Researcher: The target is a Clostridium transcriptional regulator with an XRE-family HTH domain.

Target sequence: MRSNLVFARGEKSQQDVARDIGISQKTLSALERGYRNPSIDLMKKIQSYYQVSMITLFEDIFAF

Starting antibody Fv: VH: QVQLVQSGAEVKKPGSSVKVSCKASGYTFTDHALSWVRQAPGQGLEYLGYILPSYDYSNYNEKFKGRVTITADKSTSTAYMELSSLRSEDTAVYYCARTRDKNSASFHLVVWGQGTMVTVSS VL: DVVMTQSPLSLPVTLGQPASISCRSSQSLLDVNGINKLNWFQQRPGQSPRRLIYKGSNRVSGVPDRFSGSGSGTDFTLKISRVEAEDVGVYYCMQNLQLPLTFGQGTKLEIK

Backbone model:
């Protein structure tokens, strides 16, 4: 579970956020659960969308 | 067991380049960022940047803009850091570092290479 | 860049006595979940650094419980309840909230 990613979505539905960033709801759910890793371009889109650094949102990938 | 083994010490002239290698063993090379940090003699730690080997994606501290290049060879599990246009103030020990795999009980333990001394002198 | 400022820079301590090191950041280190992205590293003489504390207050596995981290937001403290001879070295705070990752200047702990 990528809790920082879930918290950034907050009260918005997965369906609405997925539409806004151009992915399927299934993909967003898999990213939030940690079952899939995103592309670099997708991480940058999500960073821009939430205005939260991708190292925070995907701390399991960038852990240092 | 997880290890990062770096190439040997280098003595360089100003204006030249250095390329330091960091060979990883005992863990999944591609799962996490591998970072480079340097330490000038008697000074503190300074972050250079990282590579995500599975993405072939690097990001650099802006302070080193245009002078640092970080790459990886997945087939040999080896990362490289190249610093160009060397100056005397680039004299430092250069470290590669990353955490253990996320499924490890000690995930927050940082594994460091042994360090590579780079001396820049005329 | 997030500026990390440590005090003191030099800390002579009598063996067996407590030690306290302060770290302040130029901006809050709280992430979206309210977790402090603040770490403490120890570098013993002639060795590579090692992480002692992550997320402000969590000890890394194998770190003695005489080390504790506290604080939140912009103001953080590392405490050693009773300094031992092997604690000699330089201590660094580091933020991993945003890139570039940044370290404090270091605090050199010595036995007096």
């Amino acid at each position: 579970m990528r809790s920082n990613l879930v918290f950034a979505r907050g009260e918005k539905s997965q369906q609405d956020v997925a539409r806004d960033i151009g992915i399927s709801q299934k993909t967003l759910s898999a990213l939030e659960r940690g079952y899939r890793n995103p592309s670099i371009d997708l991480m940058k889109k999500i960073q821009s969308y939430y205005q939260v650094s991708m190292i925070t949102l995907f701390e399991d990938i960038f852990a240092f | 067991q997880v290890q990062l083994v770096q190439s040997g010490a280098e003595v360089k002239k100003p204006g030249s380049s250095v390329k330091v290698s960091c060979k990883a063993s005992g863990y999944t090379f591609t799962d996490h960022a591998l970072s480079w940090v340097r330490q000038a003699p008697g000074q503190g730690l300074e972050y250079l940047g990282y590579i995500l080997p599975s993405y072939d994606y690097s990001n650099y501290n802006e302070k080193f803009k245009g002078r640092v290049t970080i790459t990886a060879d997945k087939s040999t599990s080896t990362a490289y850091m190249e610093l160009s246009s060397l100056r005397s103030e680039d004299t430092a020990v250069y470290y590669c570092a990353r955490t253990r795999d996320k499924n490890s009980a000690s995930f927050h333990l940082v594994v460091w290479g042994q360090g590579t001394m780079v001396t820049v002198s005329s | 860049d997030v500026v990390m400022t440590q005090s003191p820079l030099s800390l002579p301590v009598t063996l067996g006595q407590p030690a306290s090191i302060s770290c302040r950041s130029s901006q809050s280190l709280l992430d979206v979940n309210g977790i402090n992205k603040l770490n403490w590293f120890q570098q013993r003489p002639g060795q590579s650094p090692r992480r002692l504390i992550y997320k402000g207050s969590n000890r890394v596995s194998g770190v003695p419980d005489r080390f504790s981290g506290s604080g939140s937001g912009t103001d953080f403290t590392l405490k050693i309840s009773r300094v031992e001879a092997e604690d000699v070295g330089v201590y660094y705070c580091m933020q991993n909230l945003q890139l570039p990752l940044t370290f404090g200047q270091g605090t050199k702990l010595e036995i007096k």

Modeller: Every structure and outcome here comes from a model's predictions, with nothing measured in a lab.

Researcher: Numbering each chain sequentially, what does heavy Y55N do in CDR-H2?

Modeller: It is predicted to be very harmful. The tyrosine lies against target P38, S39, I40 and M43 and hydrogen-bonds to the P38 backbone. Asparagine yields no reliable pose, probably because it is too small and polar to cover this patch.

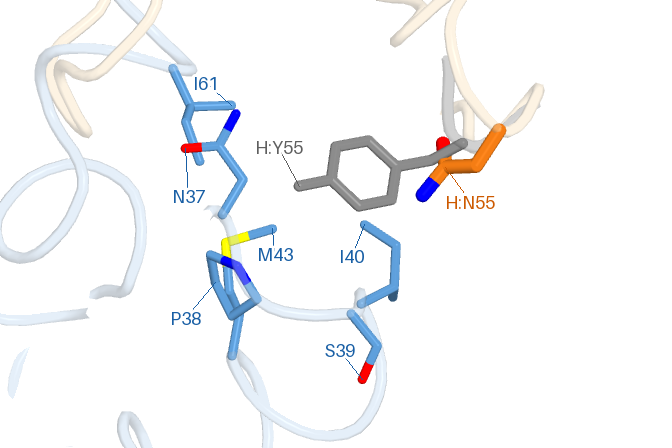
Heavy Y55N overlaid on the earlier pose near target P38, I40 and M43, with the old side chain gray, the new orange and target residues blue. Only one of the repeated predictions is pictured each time, with dashes for its possible hydrogen bonds; the discussion ignores those that don't recur across predictions.

Researcher: What about light N33R with light Q98L?

Modeller: The pair scores about level and is not kept. In CDR-L1, arginine still touches target S3, N4 and F7 but loses asparagine's hydrogen bonds. In CDR-L3, light 98 only grazes the target with either side chain.

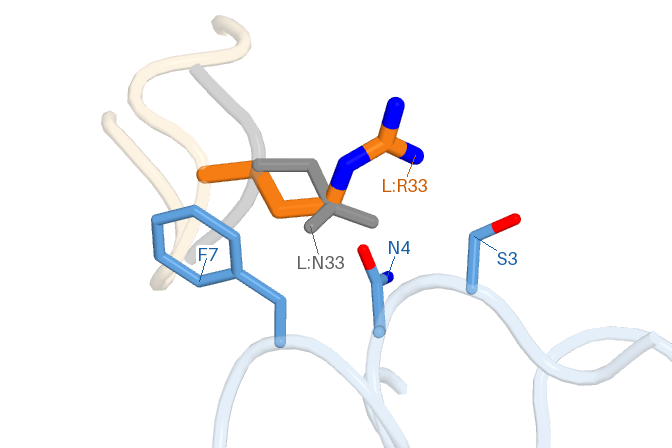
Light N33R beside target S3, N4 and F7.

Researcher: And heavy Y55V?

Modeller: This candidate is far inferior by the score, with no dependable pose. Valine is hydrophobic but short, which suggests that the patch around target I40 and M43 needs a ring's reach.

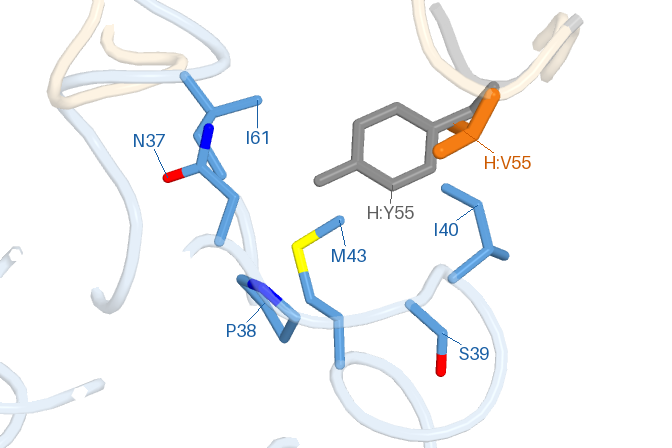
Heavy Y55V overlaid on the earlier pose near target P38, I40 and M43.

Researcher: How does heavy D31S with light V32F fare?

Modeller: It is superior by the score and becomes the working design. Phenylalanine keeps valine's contacts with target N4, F7 and V52 and adds A8, while its backbone hydrogen-bonds to N4. The serine gives up a faint contact with target I61. Fuller hydrophobic coverage may explain the gain, but heavy-chain contacts also rearrange, and neither mutation can be credited alone.

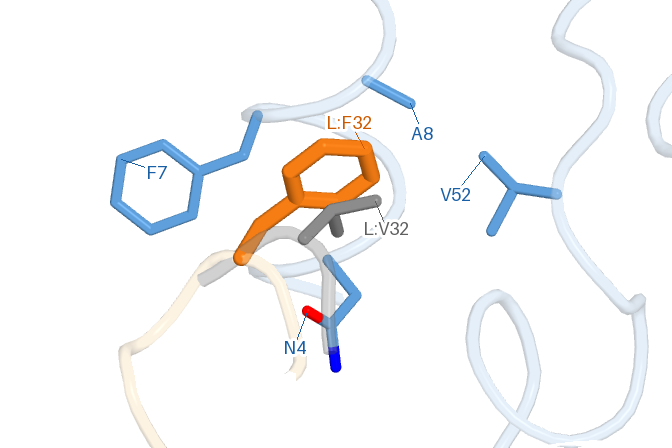
Light V32F among target N4, F7, A8 and V52.

Researcher: What happens with heavy Y50V and heavy Y57N together?

Modeller: They are predicted to be harmful. Valine retains target F62 but loses F64, while asparagine gains a hydrogen bond to the target I40 backbone but loses K44. The pose shifts, and heavy Y55 loses its hydrogen bond. One or both rings may brace CDR-H2.

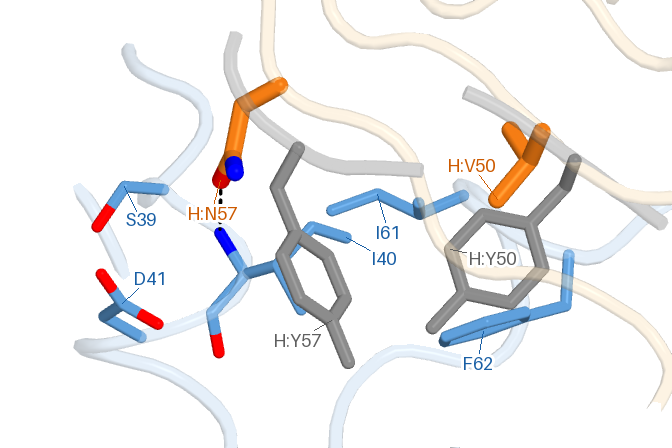
Heavy Y50V and Y57N near target I40 and F62, with the old binder overlaid on the new pose.

Researcher: And light N33R alone?

Modeller: It is predicted to be helpful and joins the working design. Both side chains hydrogen-bond to target S3 and N4 and touch F7, so local contacts do not explain the gain. Elsewhere, heavy H32 and A33 regain hydrogen bonds to the backbone of target D60 and I61. The earlier candidate with this arginine had a different background and included light Q98L, and either could matter.

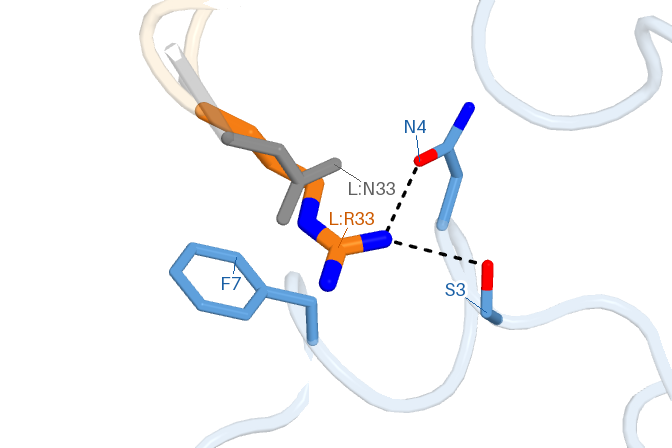
Light N33R near target S3, N4 and F7, with the old binder overlaid on the new pose.

Researcher: What does heavy V110I do in CDR-H3?

Modeller: It is predicted to be harmless, with no gain, so valine stays. Both residues touch target F64, and the extra carbon seems to add nothing.

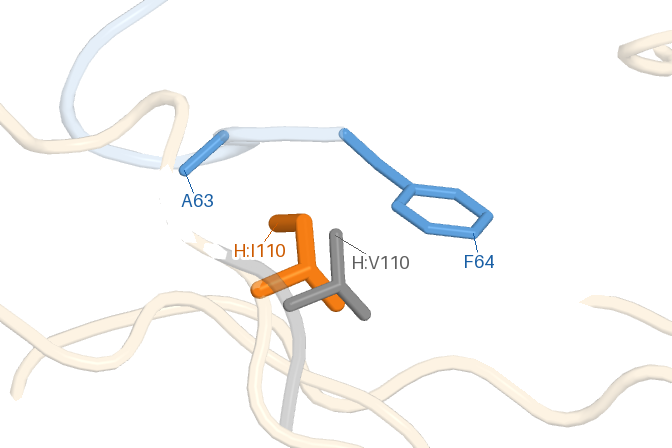
Heavy V110I beside target A63 and F64.

Researcher: And light Q98I?

Modeller: The score hardly moves, and glutamine stays. Either residue merely brushes target I55, so there is probably little surface to bury.

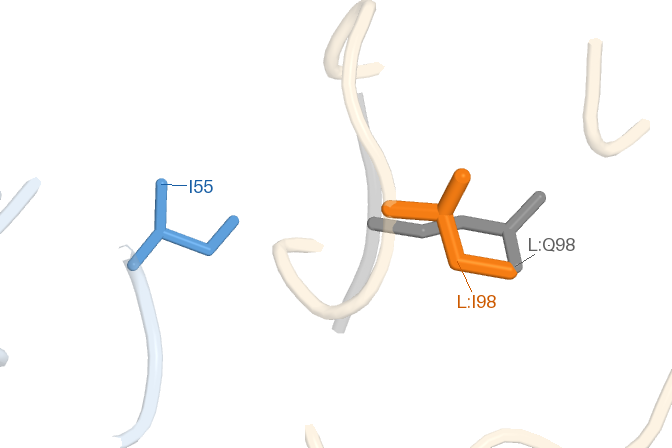
Light Q98I beside target I55.

Researcher: What about light K37N in CDR-L1?

Modeller: This mutation is predicted to be harmless, though it is not adopted. Lysine's salt bridge to target E59 disappears, and asparagine makes no lasting contact. The bridge may be dispensable, or offset by new contacts such as heavy K102 against target D60.

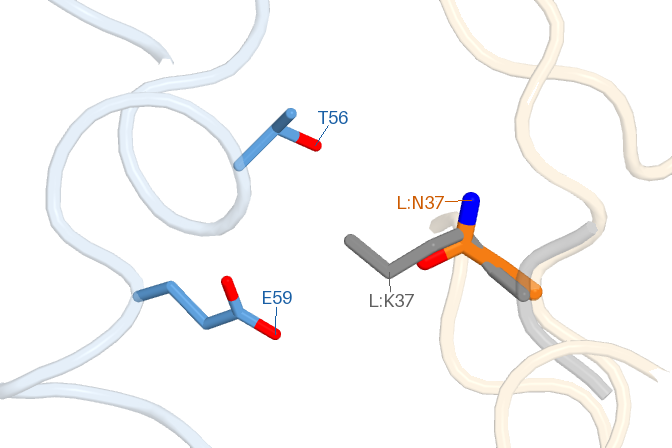
Light K37N near target T56 and E59.

Researcher: How does light L99I compare?

Modeller: It roughly ties with the working design, which stands. Both isomers rest against target I55, so this CDR-L3 contact appears to tolerate different branching.

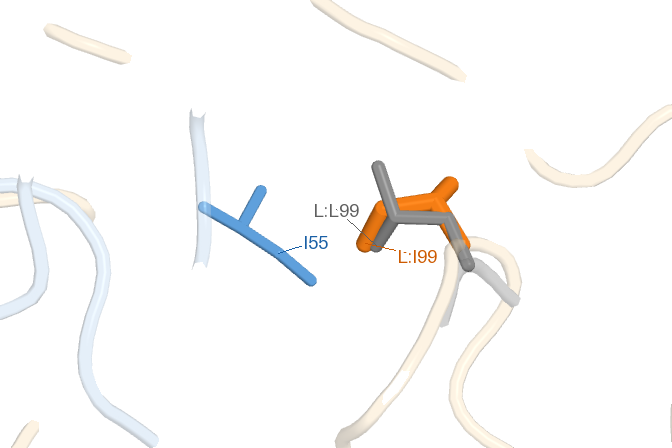
Light L99I beside target I55.

Researcher: And light M94I, in the same loop?

Modeller: That candidate is inferior by the score. Methionine reaches target F64, whereas the shorter, branched isoleucine has no stable contact. The hydrogen bonds from heavy H32 and A33 also vanish, so the cost may extend across both chains.

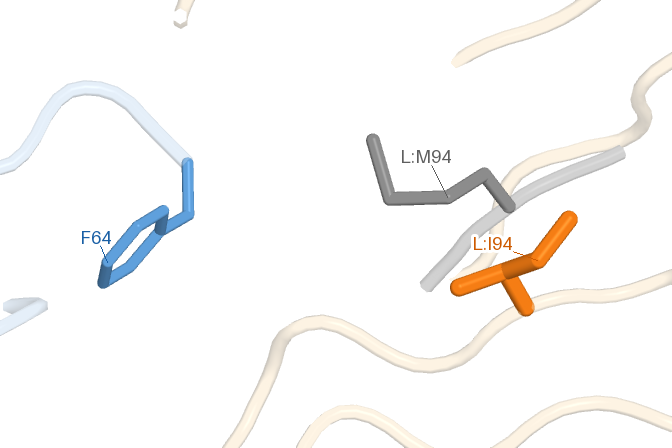
Light M94I near target F64.

Researcher: What comes of heavy T99S in CDR-H3?

Modeller: It is predicted to be helpful and is carried forward. Threonine presses against target A63, which serine only skims. Target F64 trades heavy S35, V37 and A97 for heavy A33 and Y50, and heavy H32 meets target A63. Removing a methyl group may let the target's tail settle more comfortably.

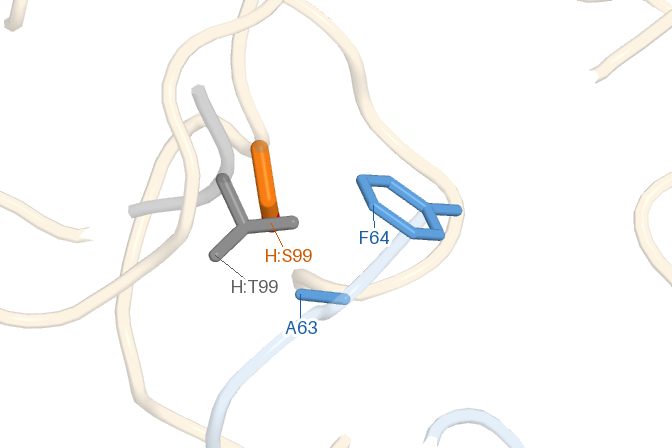
Heavy T99S beside target A63 and F64.

Researcher: What about heavy S99L with light K37Y?

Modeller: The combination is inferior by the score. Leucine reaches target F64, and tyrosine replaces the salt bridge with a hydrogen bond to target E59 and contact with T56. However, heavy H32 and A33 lose their hydrogen bonds. Leucine's bulk might displace the tail, but the two mutations' effects cannot be separated.

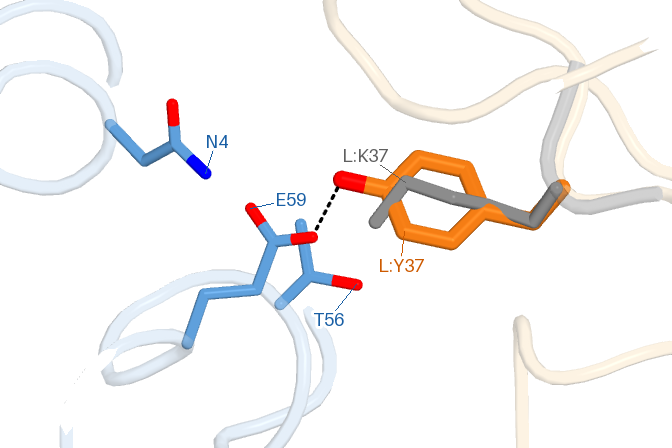
Light K37Y near target N4, T56 and E59.

Researcher: And heavy H32Y in CDR-H1?

Modeller: It is predicted to be harmful. Histidine hydrogen-bonds to the target D60 backbone and touches A63, while tyrosine only grazes D60 and I61. The larger ring probably cannot put its polar group in the same place.

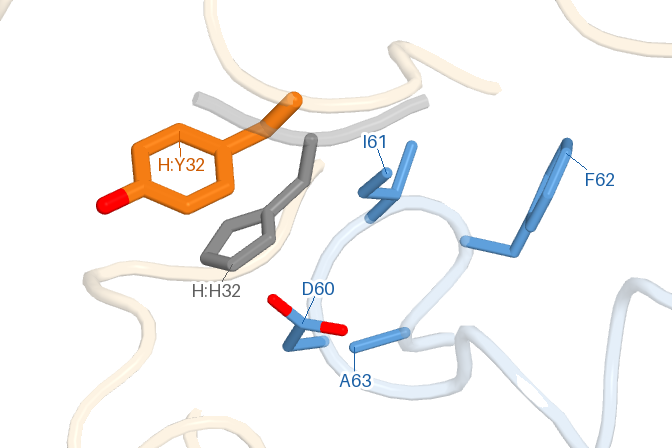
Heavy H32Y near target D60, I61 and A63.

Researcher: What does light R33L change?

Modeller: The score is much the same, and arginine stays. Leucine keeps contact with target F7 but drops the hydrogen bonds to S3 and N4, suggesting that neither those bonds nor the positive charge is essential.

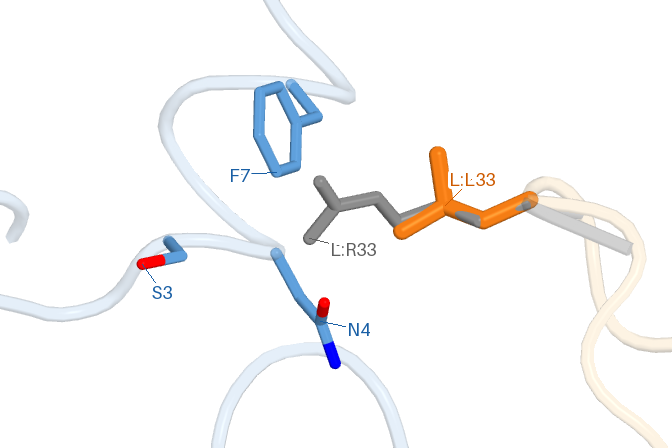
Light R33L beside target S3, N4 and F7.

Researcher: How about heavy Y55N with light F32V?

Modeller: This candidate is far inferior by the score and has no trustworthy pose. It removes one ring from target I40 and M43 and another from target F7, A8 and V52. Heavy Y55N was already very damaging alone, so the light mutation's share is unknown.

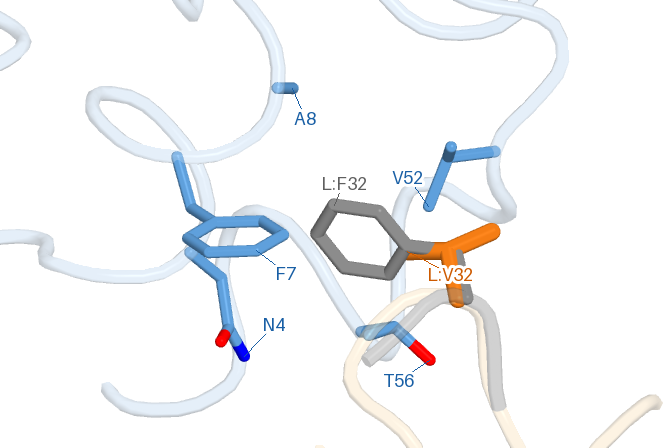
Light F32V overlaid on the earlier pose near target F7, A8 and V52.

Researcher: And heavy Y55F?

Modeller: It is predicted to be harmless, though tyrosine is retained. Phenylalanine loses the hydrogen bond to target P38 but still covers I40 and M43, and also meets N37 and I61. Set beside asparagine and valine, this implies that the ring matters more than the hydroxyl.

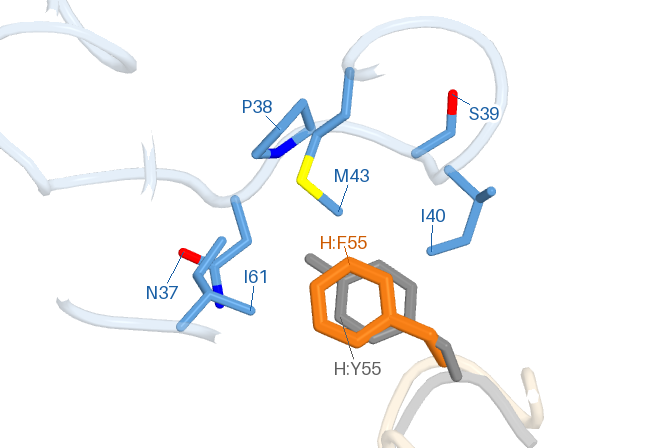
Heavy Y55F among target N37, I40, M43 and I61.

Researcher: What about heavy A33P in CDR-H1?

Modeller: Proline is predicted to be very harmful. Alanine forms a backbone-to-backbone hydrogen bond with target I61. Proline touches target I61, F62 and A63 but lacks that bond, and neighbouring heavy H32 loses its contacts too. Proline's missing amide hydrogen and rigid ring are likely causes.

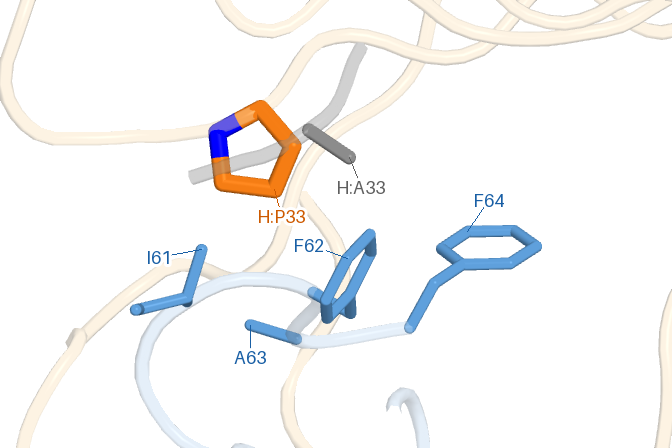
Heavy A33P beside target I61, F62, A63 and F64.

Researcher: Which design is best overall?

Modeller: The one carrying heavy D31S and T99S with light V32F and N33R. It is far superior to the start by the score, and its interface is confidently predicted.

Its sequence: VH: QVQLVQSGAEVKKPGSSVKVSCKASGYTFTSHALSWVRQAPGQGLEYLGYILPSYDYSNYNEKFKGRVTITADKSTSTAYMELSSLRSEDTAVYYCARSRDKNSASFHLVVWGQGTMVTVSS VL: DVVMTQSPLSLPVTLGQPASISCRSSQSLLDFRGINKLNWFQQRPGQSPRRLIYKGSNRVSGVPDRFSGSGSGTDFTLKISRVEAEDVGVYYCMQNLQLPLTFGQGTKLEIK

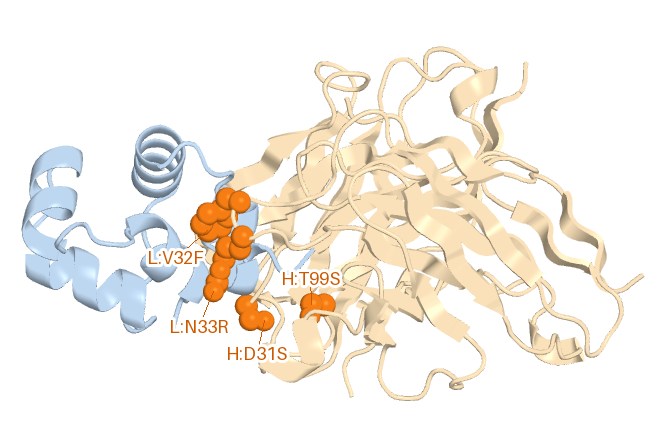
The whole final complex, with the target pale blue, the binder pale orange and side chains changed from the start as orange spheres.

Researcher: What does this target want from a binder?

Modeller: The predictions favor a close fit around the target's tail, D60 to F64. That means histidine at heavy 32, an alanine-like residue with a free backbone amide at heavy 33, and a small serine at heavy 99. Heavy Y50 and L52 and light L99 and L101 give the tail hydrophobic cover, while light N96 hydrogen-bonds to its backbone.

They also favor an aromatic ring at heavy 55 over target I40 and M43. Near target F7, phenylalanine at light 32 looks suitable, though its gain came in a pair, and light 33 accepts arginine or leucine. Light 37, 98 and 99 and heavy 110 tolerate some substitution without benefit.

The predictions argue against small residues at heavy 55, proline at heavy 33, tyrosine at heavy 32, isoleucine at light 94, and removing the rings at heavy 50 and 57 together.